# Reshaping a minibinder against a bacterial ester cyclase

A phenylalanine on a helix of the target, a bacterial ester cyclase, lay at the heart of the site, where both helices of a 68-residue minibinder met its ring. All structures and binding outcomes described here came from computation, and none from experiment.

Target sequence: MNIERLKQKMVEFETAINHANEALMQQLVDSQAPFYTPIATEPLYGAAGFLAVVHFLRSGFADVHWKLEEAVAEGNTVAVRWTCSGTHSGEFMGIPPTGKRFSICTMNFYRFNDQEQIVSDTAAEGMIGILRAIGAVS

Starting binder: SELEEREEKLRKARESGGRYAKKFEAKQNRRIAATGSKKKIKDLKAAIKAPKEFVRQMLDYYEDLLFN

Predicted structure:
């Protein structure tokens, strides 16, 4: 697998998620690809799955944005570090807009098929997973 | 009480998730009504299913966060 091409696919993916570009996402993602968000008990699938997350975030954070900070590739795998940011401008999970901003680091491993489409996405859960497991947060 | 506050937060989140899912479905149904393409209709129906599933997962996660 050509790792520079796969890294370029992640640049295209950055464009697709930031513009919620359905057609581009359908080209970049295998239609049968299961992926799990950090909170998932069941997979989401394909471009529709990725866009469901993007559109839900946009409903509360109209300016949500992912910046591709770094990509490291080996074989058919690309590890990516993102900065995800946004302004709480709409109702989200029952919380009225606060106008507050967030800016967080997210990290994902993307695996590709022979057509250079994403077939899996594994997301980091972060420290909150530890704190919840030991009862430090409710 | 603290329990009552957690229950109210969950209730508000469920109502918000319901409004979001309903609004998203209505938008996709309008797109379905506007197209004659069978392929496009199949894609749009799949697009309705994924947001409902994600909202369900978000609410389950929030419930766990609030009560566990």
């Amino acid at each position: 697998m050509n790792i520079e091409r796969l890294k370029q696919k992640m640049v295209e993916f950055e464009t697709a998620i930031n513009h919620a570009n359905e057609a581009l996402m359908q080209q970049l993602v295998d239609s049968q690809a299961p992926f799990y968000t950090p909170i998932a008990t069941e997979p989401l699938y394909g471009a529709a799955g990725f866009l469901a997350v993007v559109h839900f975030l946009r409903s509360g954070f109209a300016d949500v944005h992912w910046k591709l900070e770094e990509a490291v590739a080996e074989g058919n795998t690309v590890a990516v570090r993102w900065t995800c940011s946004g302004t709480h401008s709409g109702e989200f999970m029952g919380i009225p807009p606060t106008g507050k901003r967030f800016s967080i680091c997210t990290m994902n491993f993307y695996r590709f098929n022979d057509q250079e489409q994403i077939v899996s996405d594994t997301a980091a859960e972060g420290m909150i997973g530890i704190l919840r497991a030991i009862g430090a947060v409710s | 009480s603290e329990l009552e506050e957690r229950e109210e937060k969950l209730r508000k989140a469920r109502e918000s998730g319901g409004r979001y899912a309903k609004k998203f479905e209505a938008k996709q149904n309008r797109r379905i009504a506007a197209t004659g393409s069978k392929k496009k209709i199949k894609d749009l129906k799949a697009a309705i299913k994924a947001p409902k599933e994600f909202v369900r997962q978000m609410l389950d996660y929030y419930e766990d966060l609030l009560f566990n």

That phenylalanine, target F56, touched Y20 on the binder's first helix and F54, V55 and M58 on its second. Target loops extended the nonpolar surface through I39, L44, F92 and M93, while target E91 and E22 formed salt bridges with binder R19 and R31, respectively. Each variant was built on the working design, meaning the best design up to that point.

## Y20I/F24W

The Y20I/F24W variant was predicted to bind far less avidly than the starting design. On the first helix, binder Y20 had rested against target F56 and S59 and hydrogen-bonded to the F56 backbone, while binder F24 lay against target H55.

The variant had no reliable placement on the target, so its new contacts were unknown. Branched isoleucine may have lacked the reach of a ring, or tryptophan may have been too bulky. Neither change was kept.

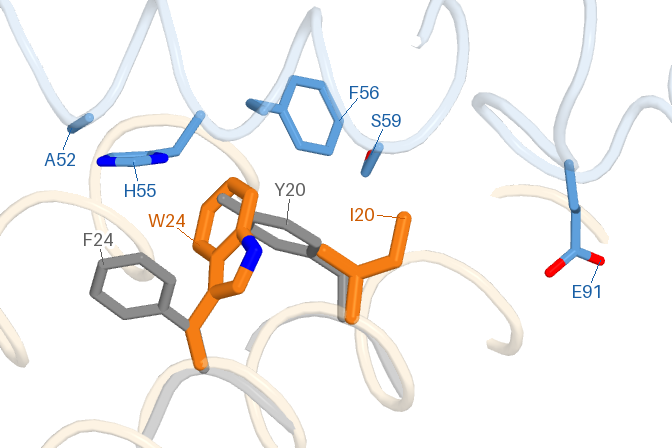
Y20I/F24W laid onto the earlier design's pose, with old side chains in gray, new ones in orange and target residues, including H55, F56 and S59, in blue. These views use one predicted model apiece and draw its polar contacts as dashes; the discussion ignores those that don't recur across predictions.

## E5R/E7K/E53L

Carrying E5R/E7K/E53L, the binder was expected to bind better than the starting design. Positions 5 and 7, on its first helix, made no lasting target contact before or after. On the second helix, L53 lay against target L44 as the glutamate had. Elsewhere, binder F54 gained contact with target I39, and binder D64 packed against target R132.

Each change removed a negative charge, which may have suited a site bearing acidic residues such as target E42 and E91. No single change could be credited, and all three entered the working design.

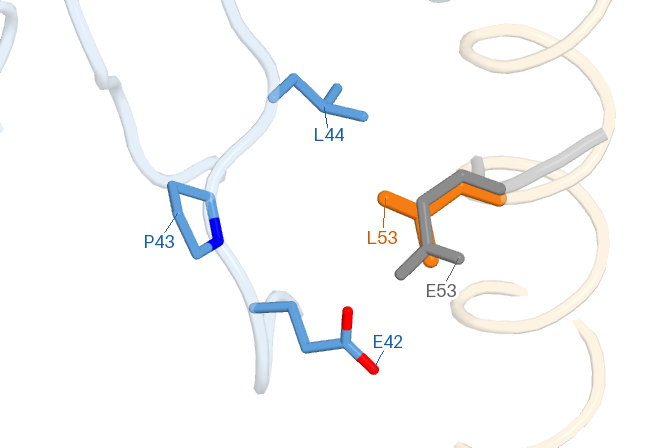
E53L beside target E42, P43 and L44.

## K12Y/R31N/V55W

When K12Y/R31N/V55W was introduced, predicted binding declined steeply. Binder K12 had only grazed target G94, but R31 had formed a salt bridge with target E22, and V55 had sat against target F56.

No dependable complex emerged. Asparagine cannot replace arginine's charge, and tryptophan may have overfilled the space that valine occupied, so either could have contributed. The working design stayed as it was.

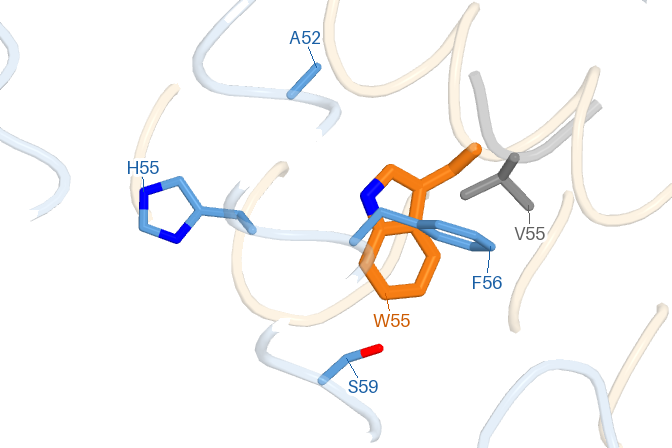
V55W with target A52, H55, F56 and S59.

## M58Y/Y62F

The M58Y/Y62F variant was computed to bind much less avidly than the working design and was dropped. On the second helix, binder M58 had nestled among target I39, F56, F92 and M93, and binder Y62 had also touched M93.

The variant could not be placed with confidence. Methionine bends to fit uneven nonpolar surfaces, and a rigid tyrosine plausibly could not, although the loss of the hydroxyl at position 62 might also have mattered.

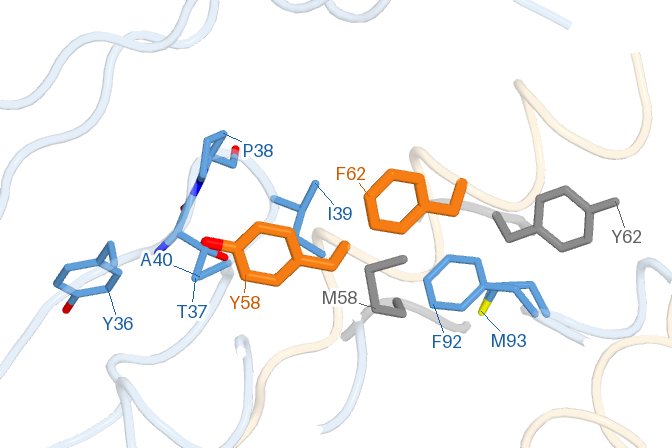
M58Y/Y62F laid onto the earlier design's pose, with target I39, F92 and M93 among the residues drawn.

## A50M/F54R/Y62M

With A50M/F54R/Y62M, the binder was predicted to bind far worse than the working design. Along its second helix, A50 had touched target A48, Y62 had touched target M93, and F54 had lain among target T37, I39, L44, V53 and F56.

The modelled complex was too uncertain to show new contacts. Placing arginine's charge in that largely nonpolar patch was a likely cost, but its effect could not be separated from those of the methionines. All three changes were discarded.

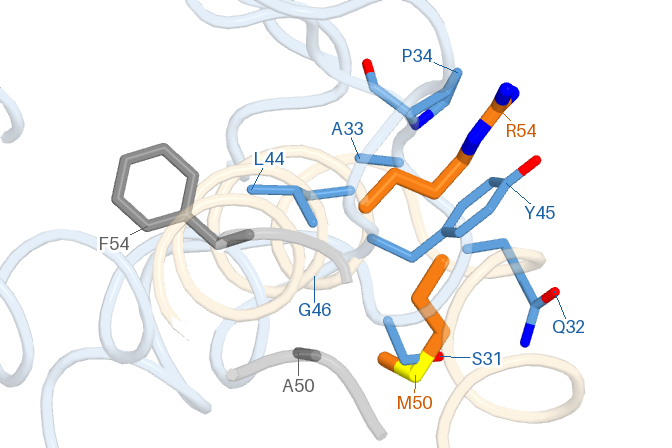
F54R and A50M laid onto the earlier design's pose, with target P34, L44, Y45 and neighbouring residues.

## F54D

When F54D alone was introduced, computed binding fell sharply, and no credible bound arrangement remained. The change replaced the ring that had spanned target I39, L44, V53 and F56 with a short, charged side chain.

Aspartate covers little surface and is costly to pull out of water. Together with the result for the arginine-bearing variant, this suggested that the patch preferred a large nonpolar group to a charge of either sign. Binder F54 stayed.

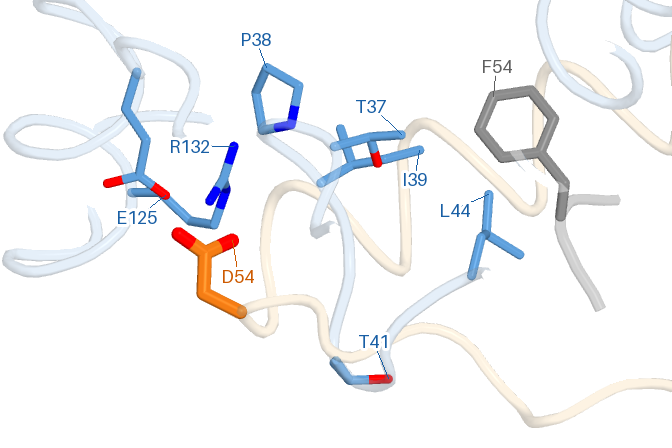
F54D laid onto the earlier design's pose, with target residues including T37, I39 and L44.

## S16R

The S16R variant was expected to bind far less avidly than the working design. From the first helix, binder S16 had touched target M93 and hydrogen-bonded to target E91 and the backbone of G94.

Arginine might seem a natural partner for that glutamate, yet the variant found no convincing position on the target. Serine probably fitted because it was small enough to bond with the loop at close range, and binder R19 already paired with the charge. Serine was retained.

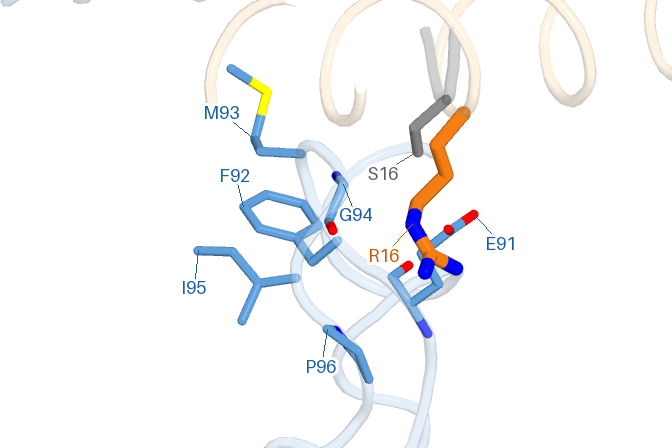
S16R laid onto the earlier design's pose, beside target residues E91 through P96.

## R6L/A13I/D64Y

Carrying R6L/A13I/D64Y, the binder was modelled as binding much worse than the working design. On the first helix, R6 had brushed target S138 and A13 had sat against target M93. Near the end of the second, D64 had leaned on target R132.

With no trustworthy complex to inspect, the cause stayed open. Isoleucine might have crowded the methionine, or tyrosine might have been a poorer neighbour for the arginine than aspartate was. None of the changes was kept.

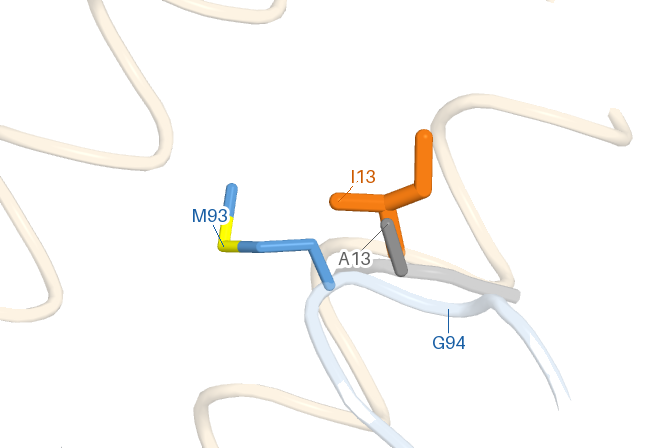
A13I beside target M93 and G94.

## P51S

When P51S was introduced, predicted binding improved greatly. Binder P51, in the second helix, had packed against target A52, whereas serine only skimmed it. Binder D64 also lost its contact with target R132.

The contacts therefore did not explain the gain. Proline restricts the backbone and lacks the amide hydrogen used in helical hydrogen bonds, so removing it may have let the helix settle more favorably. P51S joined the working design.

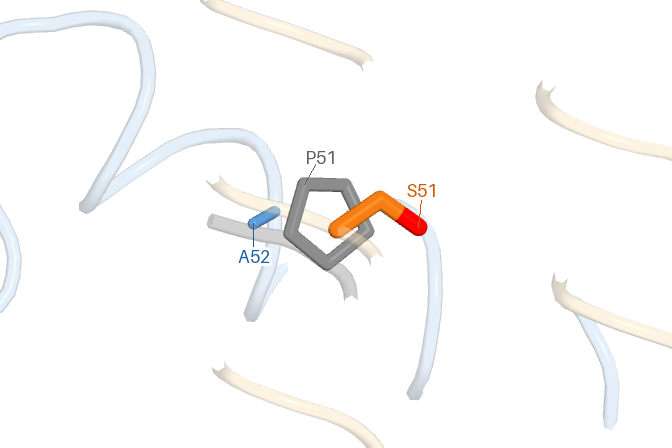
P51S beside target A52.

## A21L/A50S

The A21L/A50S variant was predicted to bind more avidly than the working design. Position 21, on the binder's first helix, had no persistent target contact with either side chain, and S50 touched target A48 just as alanine had. Binder Y20 exchanged a hydrogen bond to the backbone of target H55 for packing against that residue.

Leucine may have subtly adjusted how the first helix sat, but the contacts offered no clear cause. Both changes were carried forward.

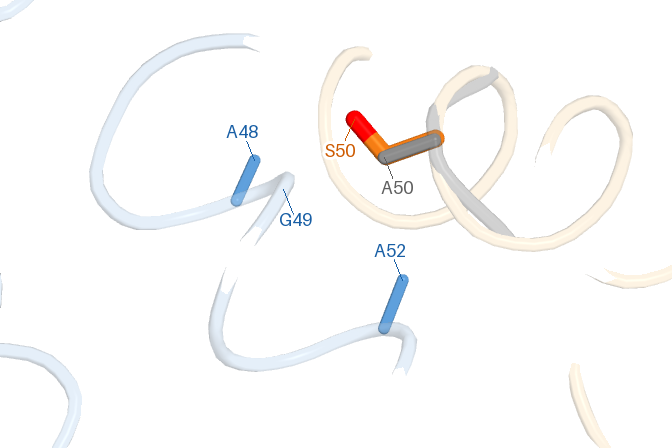
A50S with target A48, G49 and A52.

## L53A

With L53A, the binder was expected to bind much like the working design. Its leucine had rested against target E42 and L44, while alanine scarcely reached L44, and binder F54 lost contact with target I39.

Leucine's packing thus seemed to add little. In hindsight, the gain from E5R/E7K/E53L may have owed more to altered charge than to nonpolar bulk. The working design kept L53.

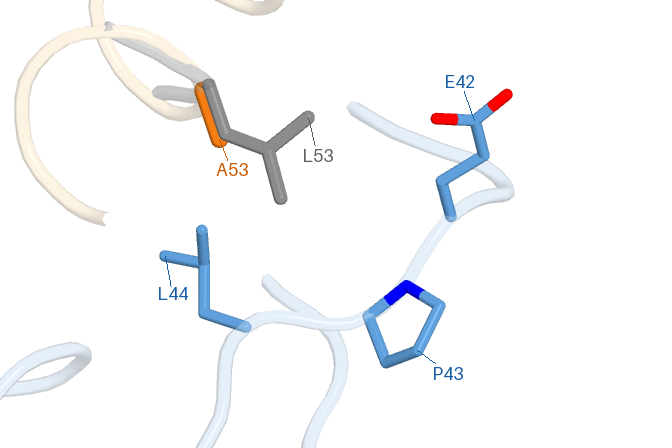
L53A beside target E42, P43 and L44.

## Y20F

When Y20F was introduced, computed binding held steady. Phenylalanine preserved the packing against target H55, F56 and S59 but, lacking a hydroxyl, gave up the hydrogen bond to the F56 backbone.

That bond appeared dispensable as long as the ring remained. This was consistent with the poor showing of Y20I/F24W, without proving that loss of the ring had caused it. Binder Y20 was left in place.

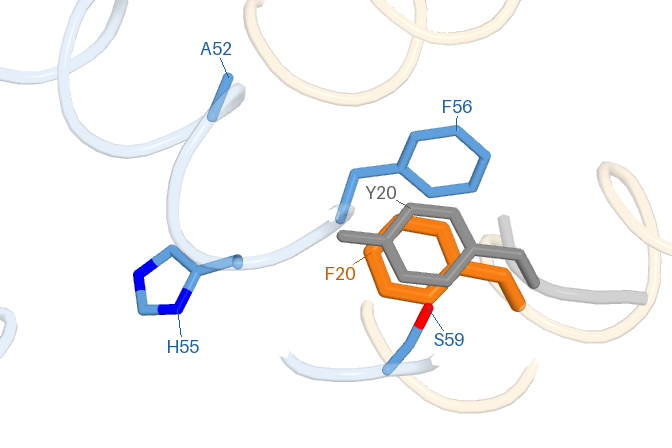
Y20F with target A52, H55, F56 and S59.

## A13K/D43A/L53R

The A13K/D43A/L53R variant was predicted to bind less avidly than the working design. Binder K13 still touched target M93 and added a hydrogen bond to its backbone. Binder R53 stayed against target L44, left E42 and bonded to the backbone of P43. On the second helix, D43A removed a hydrogen bond to target Q26.

Elsewhere, packing was lost between binder S16 and target E91, binder M58 and target F92, and binder L59 and target M93. The new hydrogen bonds apparently did not make up for a looser fit along that loop, and the changes were set aside.

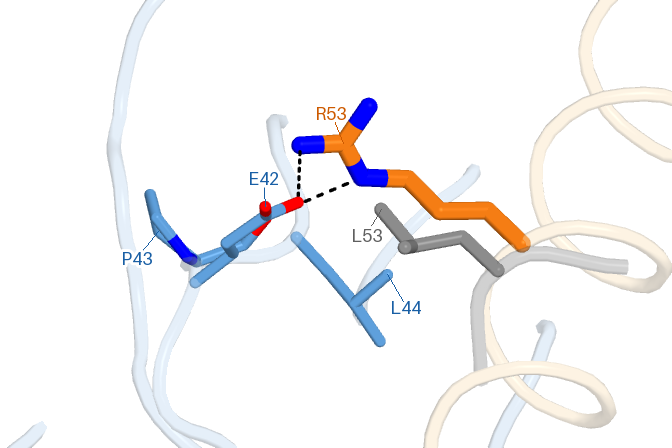
L53R beside target E42, P43 and L44.

## A13F/F24M

Carrying A13F/F24M, the binder was computed to bind far worse than the working design. Its F13 reached target F56 as well as M93, but M24 did not maintain the contact that the ring had made with target H55. Binder S16 and L59 stopped packing against target M93, and binder M58 parted from target F92, although binder L65 gained contact with target S138.

As in the other variants that enlarged position 13, bulk may have displaced neighbouring contacts. The missing ring at position 24 was also a plausible cause. Neither change was adopted.

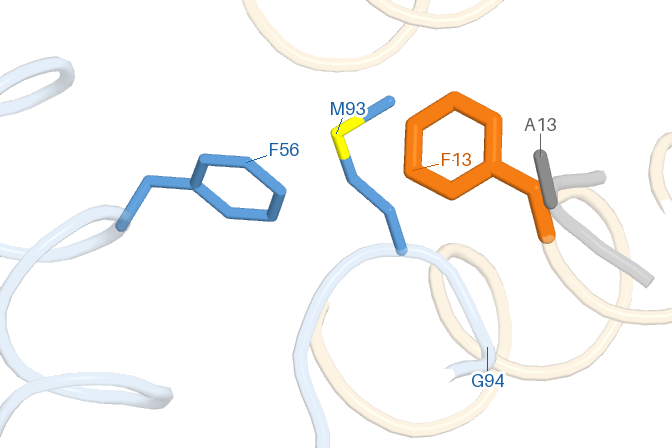
A13F with target F56, M93 and G94.

## S50A/S51A

When S50A/S51A was introduced, predicted binding stayed about level. Binder position 50 still touched target A48, and position 51 still grazed target A52, while binder Y20 lost its packing against target H55.

Neither serine hydroxyl seemed necessary. This supported the idea that P51S had helped by removing proline, and it hinted that A21L had mattered more than A50S, though A21L was never tested alone. Both serines remained.

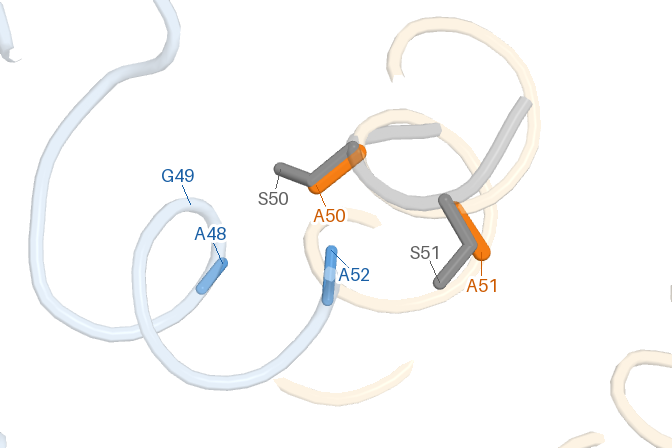
S50A/S51A with target A48, G49 and A52.

## A46I

The A46I variant was expected to bind about as well as the working design. On the binder's second helix, alanine and isoleucine alike made only glancing contact with target A48. The position probably lay too near the rim for added bulk to find a partner, and the change was not kept.

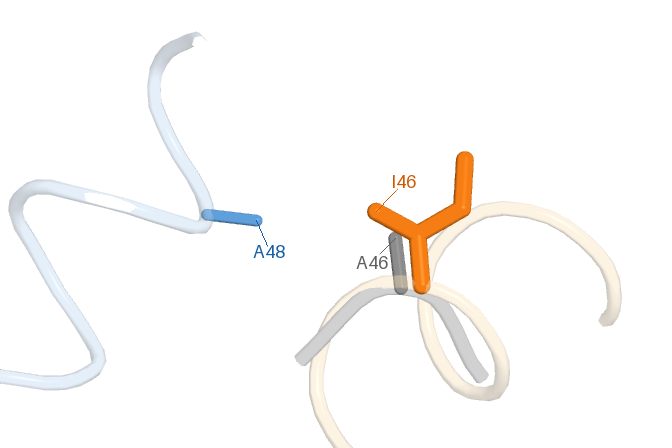
A46I beside target A48.

## The resulting design: E5R/E7K/A21L/A50S/P51S/E53L

The best design overall was the one reached with A21L/A50S. It was predicted to bind far better than the starting design, with a confidently modelled interface.

Final binder: SELERRKEKLRKARESGGRYLKKFEAKQNRRIAATGSKKKIKDLKAAIKSSKLFVRQMLDYYEDLLFN

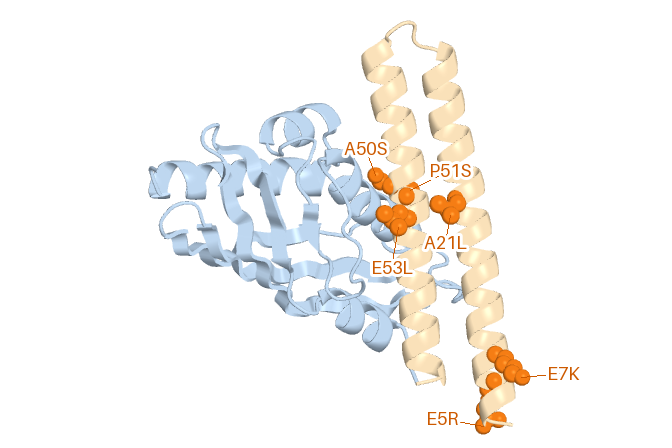
The whole final complex, with the target in pale blue, the binder in pale orange and side chains that differ from the start as orange spheres.

## What this target wanted from a binder

The predictions favored preserving a nonpolar core over target I39, L44, F56 and M93, with phenylalanine at binder position 54, flexible methionine at 58 and compact valine at 55. On the first helix they favored a small hydrogen-bonding residue at 16, alanine at 13, phenylalanine at 24 and either tyrosine or phenylalanine at 20. The evidence was most direct for positions 16 and 54 and for the dispensable hydroxyl at 20, since the others were changed only in combination. Around this core, binder R19, R31, K40 and R56 offered positive charge to target glutamates.

The predicted gains came from outside the core: a small residue in place of proline at 51, a group of changes that removed negative charges, and the A21L/A50S pair. Binder positions 46, 50 and 53 tolerated modest uncharged alternatives. The predictions argued against charge at 54, a long side chain at 16, proline at 51 and, less certainly, extra bulk at 13, 55 or 58, where the binder already lay close against the target.